# Swapping side chains in a minibinder against YbeY

The target was endoribonuclease YbeY from Caldicellulosiruptor saccharolyticus.

Target sequence: MKIIIQNQQDKYQIDESISKIIEDSVLNTLKIFMDDENYEISVMIVDNQFIKELNKHYRSIDKETDVLSFPIFEFKNGELQEDIAIVEEEIPLGDIVISIEKAYEQAKEFGHSVEREIAYLTVHSVLHLLGFDHIEEEDRMLMRKYEEMVLEGMGLTR

Starting binder: MNIDEYPPAVEAYLYYMKYGKEALEELLYGTDDDSRKFRHMRLYYENNRDELEAQAKKDEGFKDFV

The predicted pose of the binder on its target:
């Protein structure tokens, strides 16, 4: 498992505790659906201005959160839909983009720690890479179930 | 263009939206770059052609971003 975190903003300091939460969120989400594969995910931490410009064109499937996911392979509900012929190191699942400013704003709005909100946004984005959506109510409930499972397992409940 | 600035899928997406399909194809296949980032950009493009085309049709102003 390889998790690459890139900080592309200067509004908030990204220390080791935040990096750890992102890493744990990715790891604990993937473990639900994948056993011991050599996977890679990139996480880009940005500000609201950057993600607003990116989202202006992308028209994210998830209009309710300010995260974007860029999947490389097609998944449906955590299941890979194709054979992968990559041979060398880690299989790249894709990139996720998270606004740190949005995490702080939502933490304040909902009365959560910023750590919990970062974890939520990260888990939500990884589920999108794994082909989950929330177009239908059943799909929304399923995503919420996995999000709560990961957050509770990390001790990041309300 | 600084190809190492962004993660591979994000970079390929932004390059496509700013410069178009033919430019991205020339970048990805007009060179013998075998780096990890280029291999991952090729994978993203090959698996996401239809989505990229659909997104590009919706937005003609994106080219100023980056």
């Amino acid at each position: 498992m390889k998790i690459i975190i890139q900080n592309q903003q200067d509004k908030y300091q990204i220390d080791e505790s935040i990096s750890k939460i992102i890493e744990d969120s990715v790891l604990n989400t993937l473990k639900i659906f994948m056993d011991d594969e050599n996977y890679e995910i990139s996480v880009m931490i940005v500000d609201n201005q950057f993600i607003k410009e990116l989202n202006k064109h992308y028209r994210s499937i998830d209009k309710e959160t300010d995260v974007l996911s860029f999947p490389i392979f097609e998944f449906k509900n955590g299941e890979l839909q194709e054979d992968i012929a990559i041979v060398e190191e880690e299989i790249p699942l894709g990139d996720i983009v998270i606004s740190i400013e949005k995490a702080y704003e939502q933490a304040k709005e909902f009365g959560h720690s910023v750590e919990r909100e970062i974890a939520y946004l990260t888990v939500h984005s990884v589920l999108h890479l794994l082909g989950f959506d929330h177009i239908e109510e059943e799909d929304r409930m399923l995503m919420r179930k996995y999000e709560e499972m990961v957050l509770e397992g990390m001790g990041l409940t309300r | 263009m600084n190809i190492d600035e962004y993660p591979p899928a994000v970079e390929a997406y932004l390059y496509y939206m700013k410069y178009g399909k033919e430019a991205l194809e020339e970048l990805l296949y007009g060179t013998d770059d075998d780096s990890r980032k280029f291999r991952h950009m090729r994978l993203y493009y090959e698996n996401n052609r239809d989505e990229l085309e659909a997104q590009a049709k919706k937005d003609e102003g994106f080219k100023d971003f980056v």

Nothing here was measured experimentally; all structures and binding effects are computational predictions.

## 1. R39P

The first candidate replaced binder Arg39, a helix 3 residue that formed a salt bridge with target Glu88. When R39P went into the binder, predicted affinity fell sharply. No reliable bound arrangement emerged. Proline cannot make the salt bridge, and it also lacks the backbone NH that a helix needs, so it probably distorted helix 3. The starting design remained the baseline.

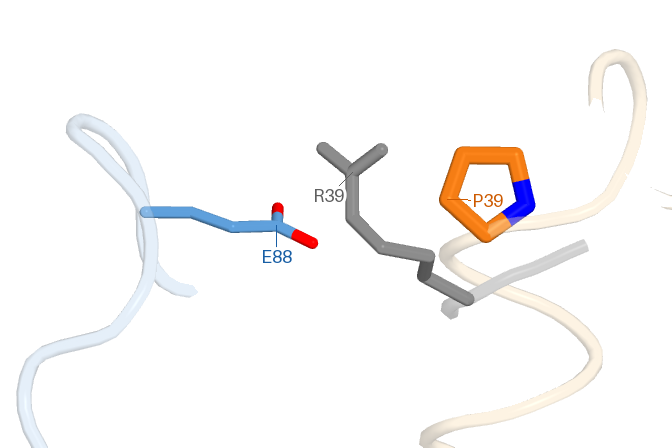
R39P near target Glu88, with the old side chain in gray, the new one in orange and the target in blue. Throughout, dashed lines are the polar contacts of just the one model drawn; the description keeps to bonds found in a majority of the models.

## 2. V10A

Binder Val10, in helix 1, sat against target Met44, Phe70 and Asp95, with a backbone hydrogen bond to Asp95. Once V10A was introduced, the modelled interaction weakened. Alanine kept the hydrogen bond but packed only against Phe70, and the binder's N-terminal loop lost contacts with target Gln8, Ser42 and Met44. Despite some gains elsewhere, a methyl group seemed too small for this hydrophobic patch. Valine stayed.

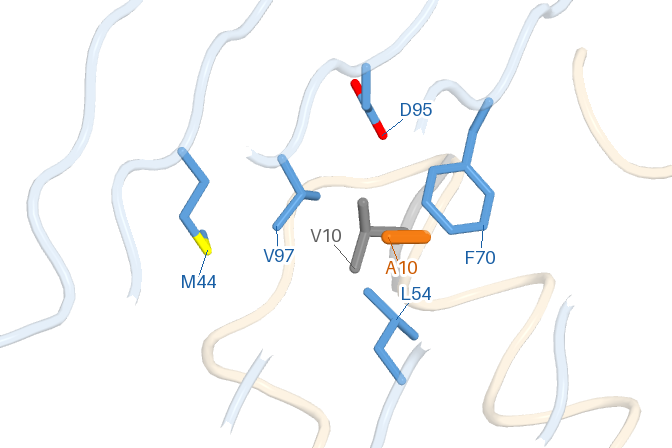
V10A with target Met44, Leu54, Phe70, Asp95 and Val97.

## 3. Y44W and D59Q

Binder Tyr44, in helix 3, rested on target Ile72, while binder Asp59, in a loop, hydrogen-bonded to target His57. This variant's engagement with the target was predicted to fade. Tryptophan still reached Ile72, but glutamine only grazed target Lys56, His57 and Arg59. Either the missing hydrogen bond or the bulkier ring could have been responsible, and neither swap was kept.

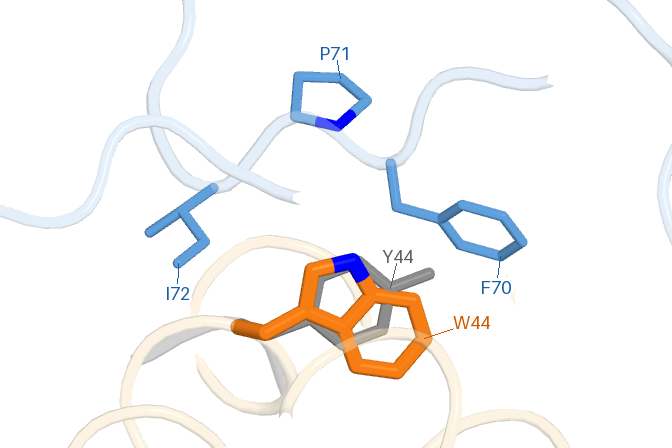
Y44W beside target Phe70, Pro71 and Ile72.

## 4. V10E

This swap put an acid in place of binder Val10, which lay against target Met44, Phe70 and Asp95. Incorporating V10E greatly reduced computed affinity, and the binder could not be placed with confidence. Burying a carboxylate among nonpolar groups is costly, and the negative charge of Asp95 likely added repulsion. The baseline was unchanged.

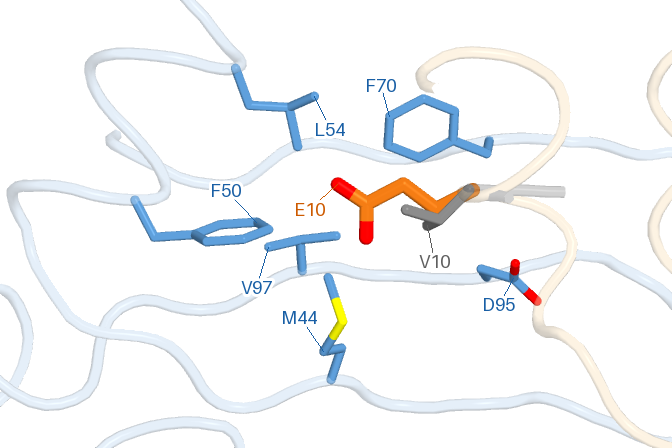
V10E laid onto the earlier design's pose, with target Met44, Phe50, Leu54, Phe70, Asp95 and Val97.

## 5. A9Y and N47K

Binder Ala9, in helix 1, touched target Asp95 and made a backbone hydrogen bond to it. Binder Asn47, in helix 3, bonded to the backbone of target Ile72 and leaned on Phe73. The affinity prediction for the pair was a steep decline from the baseline. With no dependable complex to inspect, the cause stayed uncertain. Tyrosine may have been too big for alanine's space, but the lysine could also have contributed. Both were dropped.

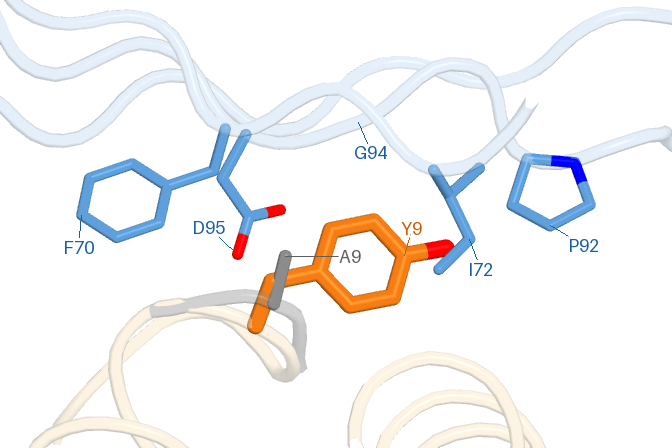
A9Y among target Phe70, Ile72, Pro92, Gly94 and Asp95.

## 6. N47R and N48H

These neighbours in binder helix 3 both hydrogen-bonded to a target loop's backbone, Asn47 at Ile72 and Asn48 at Pro71. When N47R and N48H went in together, predicted affinity rose.

Binder Arg47 lay along target Ile72 and Phe73 and formed a salt bridge with Glu82. Binder His48 packed against target Pro71 and bonded to the backbone of both Pro71 and Ile72. Arginine plausibly suited the site because its long stem can cover nonpolar surface while its tip reaches an acid, though neither swap was tested alone. Both entered the baseline.

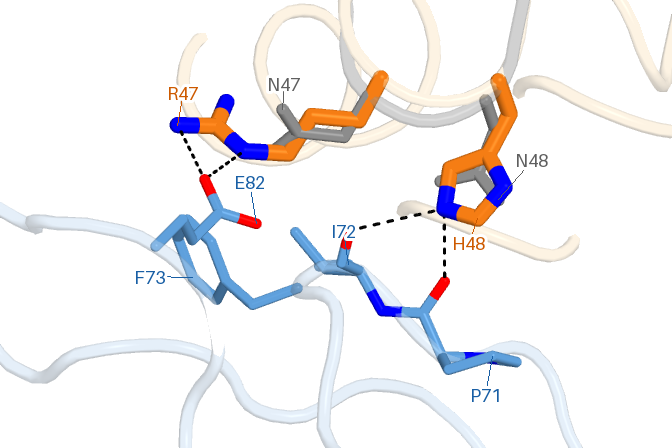
N47R and N48H with target Pro71, Ile72, Phe73 and Glu82.

## 7. Y44I

Here binder Tyr44, which contacted target Ile72, became a smaller, branched residue. The Y44I variant's modelled engagement dropped dramatically. Isoleucine still touched Ile72, but in binder helix 1, Val10 lost its packing against target Asp95, and Tyr13 lost its contact with target Leu54 and its bond to the His57 backbone. The tyrosine ring may therefore have helped position the helices, a role beyond its direct contact. Tyr44 was retained.

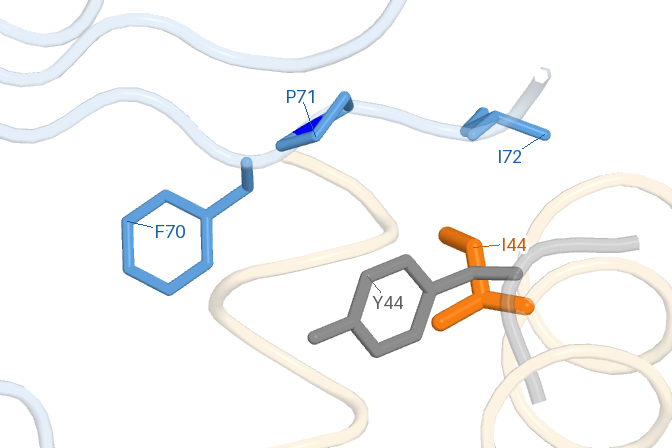
Y44I next to target Phe70, Pro71 and Ile72.

## 8. Y13F

In the baseline, helix 1 residue Tyr13 nestled among target Leu54, His57, Tyr58 and Phe70, hydrogen-bonding to the backbone of His57 and Tyr58. Once Y13F was introduced, the computed interaction strengthened.

Phenylalanine kept the same packing partners without those bonds, and binder Gln55 gained a hydrogen bond to target Ser60. A hydroxyl must shed water to enter an interface, and this one's bonds may not have repaid that cost. Y13F was carried forward.

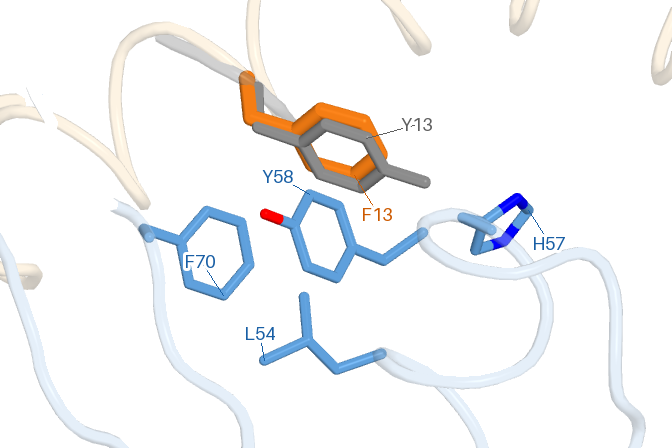
Y13F among target Leu54, His57, Tyr58 and Phe70.

## 9. V10N and H40N

Binder Val10 contacted target Met44, Phe70 and Asp95, and binder His40, in helix 3, rested on target Pro92. Incorporating asparagine at both positions reduced predicted affinity severely.

Binder Asn40 kept the Pro92 contact and added a hydrogen bond to target Glu40. Binder Asn10 held its backbone bond but packed only against Phe70. A polar amide on the hydrophobic patch looked the likelier problem, although the pairing left that unproven. Neither swap was adopted.

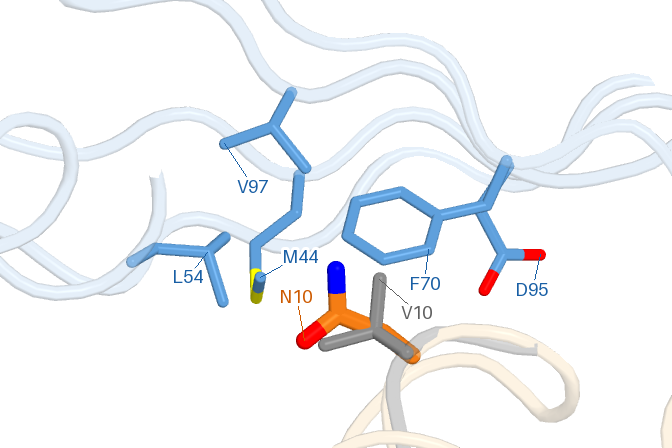
V10N with target Met44, Leu54, Phe70, Asp95 and Val97.

## 10. P7I and R47I

Pro7, in the binder's N-terminal loop, fitted against target Gln6, Ser42, Met44 and Asp95. Binder Arg47 covered target Ile72 and Phe73 and paired with Glu82. The affinity prediction came out far below the baseline.

Binder Ile7 kept only Met44 and Asp95, and the residues just before it lost contacts too. Binder Ile47 touched target Ile72, Phe73 and Glu74 but could not form the salt bridge. A displaced loop and the lost charge pair may both have mattered. The baseline stood.

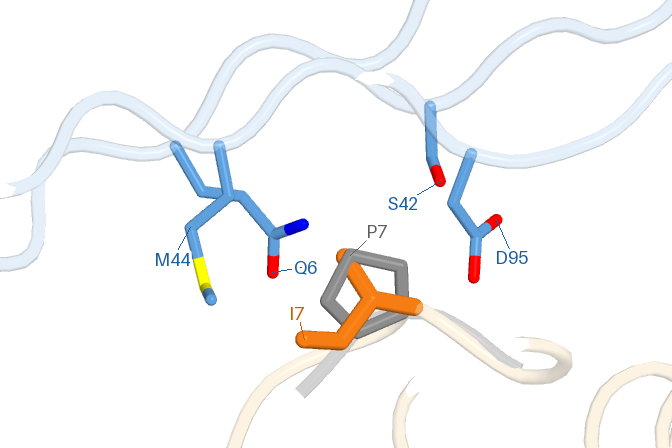
P7I against target Gln6, Ser42, Met44 and Asp95.

## 11. K18E

Binder Lys18, in helix 1, had no consistent contact with the target. When K18E was put in, predicted affinity held about level. Glutamate found no partner either, so the position was probably too far from the interface for a charge reversal to matter. Lysine stayed.

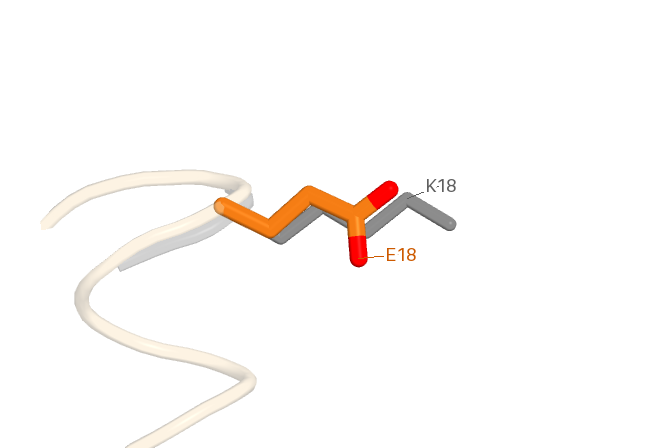
K18E, with no target residue close enough to be drawn.

## 12. V10M

This candidate lengthened binder Val10, the residue facing target Met44, Phe70 and Asp95. Once V10M was introduced, the modelled interaction persisted at about the same strength.

Methionine kept Met44, Phe70 and the backbone bond, and reached on to target Phe50 and Leu54. Other contacts were traded: binder Phe65 picked up Leu54, for example, while binder Phe13 lost it. The patch apparently accepted a longer, flexible nonpolar chain, with gains and losses cancelling. The baseline kept valine.

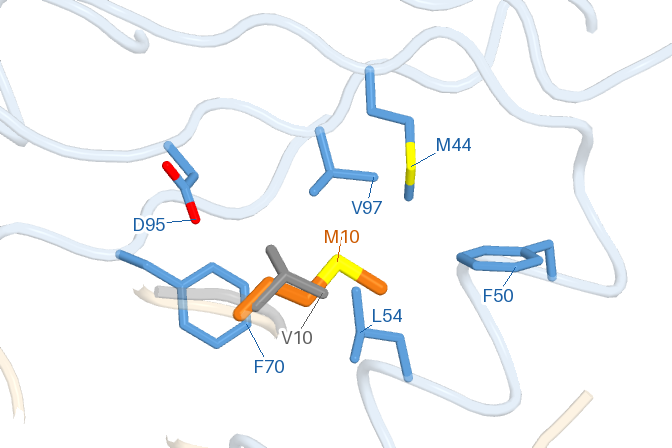
V10M with target Met44, Phe50, Leu54, Phe70, Asp95 and Val97.

## 13. L14Y

Binder Leu14, in helix 1, made a nonpolar contact with target Leu54. The L14Y variant was predicted to engage the target less well. Tyrosine still met Leu54, and binder Met17 and Lys58 gained contacts with target His57 and Ser60, respectively. The contacts did not explain the decline, and the swap was discarded.

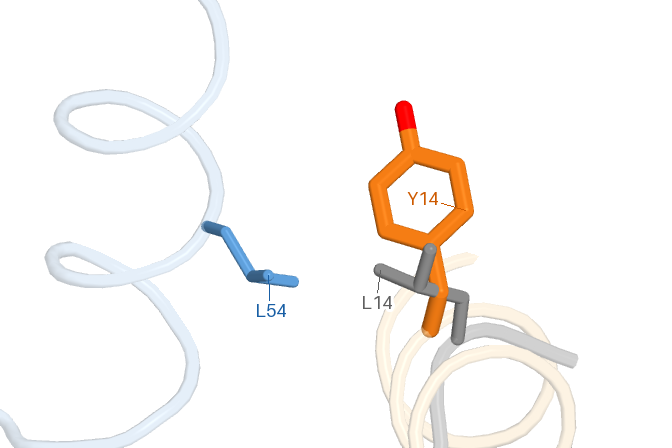
L14Y beside target Leu54.

## 14. P7N

Binder Pro7, seated on target Gln6, Ser42, Met44 and Asp95, was now changed alone. Incorporating P7N lowered computed affinity.

Asparagine touched only Met44. Binder Glu5 lost its backbone bonds to target Gln6 and Gln8, and binder Tyr6 shifted from Met44 to target Ile4 and Glu40. Proline's rigid ring had probably held the loop in a shape that matched this surface, and it remained in the baseline.

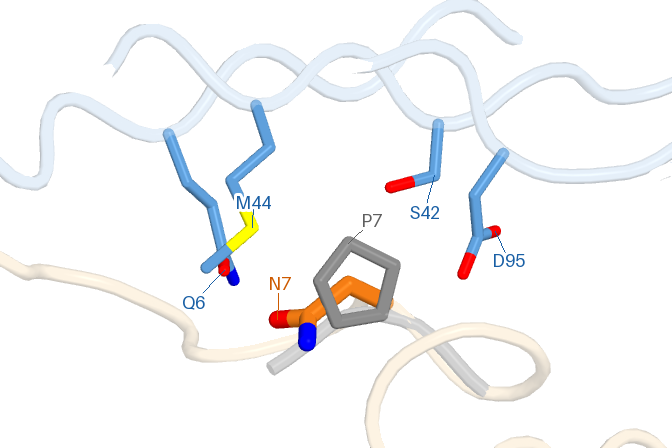
P7N with target Gln6, Ser42, Met44 and Asp95.

## 15. E11F

Binder Glu11, in helix 1, made no lasting contact with the target. The affinity prediction for E11F was an improvement over the baseline.

Phenylalanine made no steady contact either. Elsewhere, binder Asp4 gained a backbone bond to target Gln6, binder His40 bonded to target Glu40, and binder Phe65 met target Phe50, while binder Pro7 and Leu14 eased off target Gln6 and Leu54. The effect was presumably indirect, perhaps through packing within the binder, but the contacts did not establish how. E11F joined the baseline.

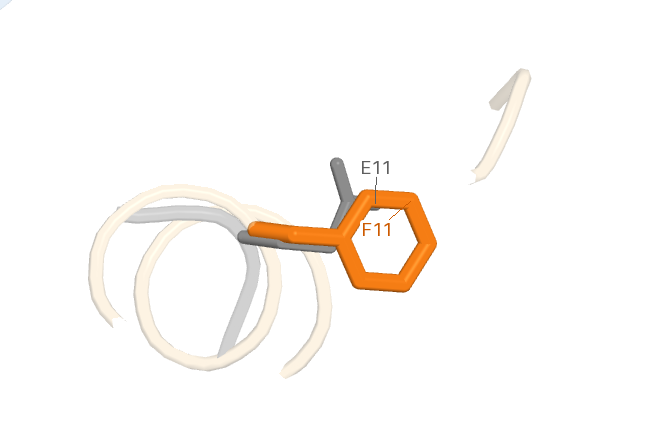
E11F, with no target residue close enough to be drawn.

## 16. V10R

Next, a positive charge replaced binder Val10 opposite target Met44, Phe70 and Asp95. When V10R went in, predicted affinity plunged, and no trustworthy binding geometry was found. Even with Asp95 nearby as a possible partner, the site likely could not accommodate such a large charged group. Valine was kept.

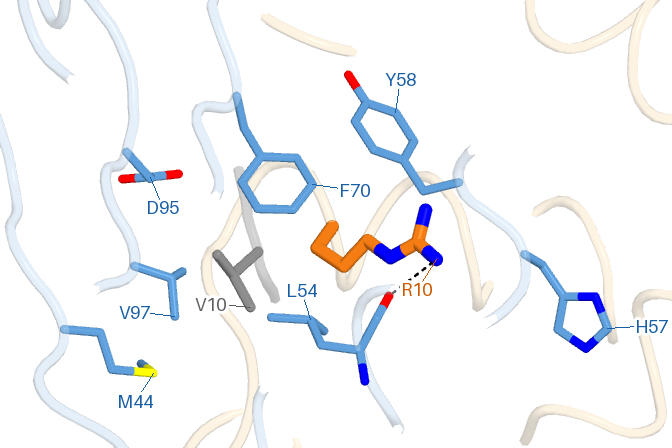
V10R with target Met44, Leu54, His57, Tyr58, Phe70, Asp95 and Val97.

## 17. L43R

Binder Leu43, in helix 3, lay against target Phe73 and Pro92. Once L43R was introduced, the computed interaction remained essentially unaltered. Arginine preserved that packing and added a salt bridge to target Glu88, while binder Ala9 reached target Ile72. The new charge pair may have only just repaid the cost of ordering and partly dehydrating a flexible side chain. The swap was not carried forward.

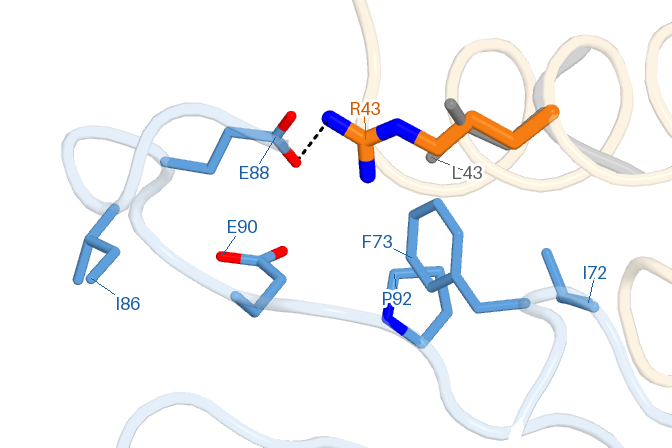
L43R among target Ile72, Phe73, Ile86, Glu88, Glu90 and Pro92.

## 18. D4Y and L14Y

Binder Asp4, in the N-terminal loop, made a backbone hydrogen bond to target Gln6, and binder Leu14 by now only brushed target Leu54. This variant's engagement was predicted to weaken.

Binder Tyr4 had no stable contact, and Tyr14 scarcely reached Leu54. Binder Val10 and Met17 gained some packing, but His40 lost its bond to target Glu40 and Phe65 came away from target Phe50 and Glu53. L14Y had already fared poorly alone, so D4Y's share was unclear. Both were left out.

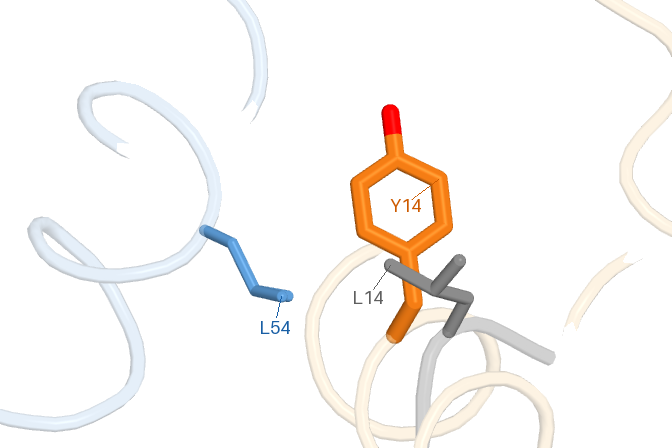
L14Y near target Leu54.

## The resulting design

The best design was candidate 15, carrying E11F, Y13F, N47R and N48H. It was predicted to bind far better than the starting design, with a confidently modelled interface.

Final binder: MNIDEYPPAVFAFLYYMKYGKEALEELLYGTDDDSRKFRHMRLYYERHRDELEAQAKKDEGFKDFV

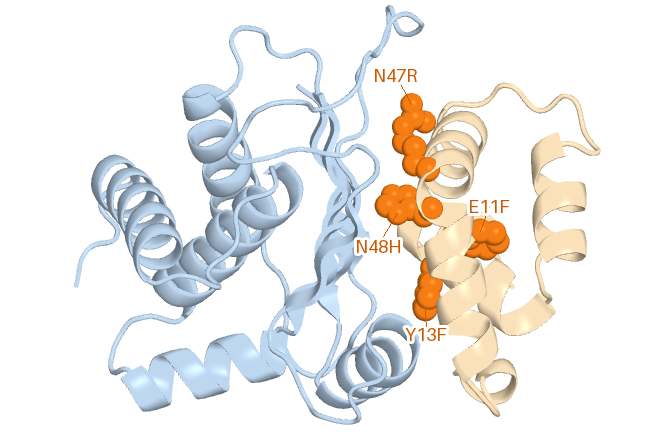
The whole final complex, with the target in pale blue, the binder in pale orange and side chains that differ from the start as orange spheres.

## What this target wants from a binder

The predictions favored a nonpolar face on helix 1 against target Met44, Leu54, Tyr58 and Phe70. Binder position 10 did best with valine or methionine, and position 13 preferred phenylalanine to tyrosine. Backbone bonds from binder Ala9 and Val10 to target Asp95 accompanied that packing, with Pro7 apparently shaping the preceding loop. Phenylalanine was also favored at binder position 11, despite having no steady target contact.

On helix 3, they favored binder Tyr44 against target Ile72, and the binder pair Arg47 and His48, which together supplied packing, bonds to the target backbone and a salt bridge to target Glu82. Binder position 43 accepted either leucine or arginine over target Phe73 and Pro92.

The predictions argued against charge or too little bulk at binder position 10, proline at 39, isoleucine at 44, tyrosine at 14 and replacing Pro7. An extra contact did not reliably improve predicted binding, so a swap was best judged by what happened across the whole interface.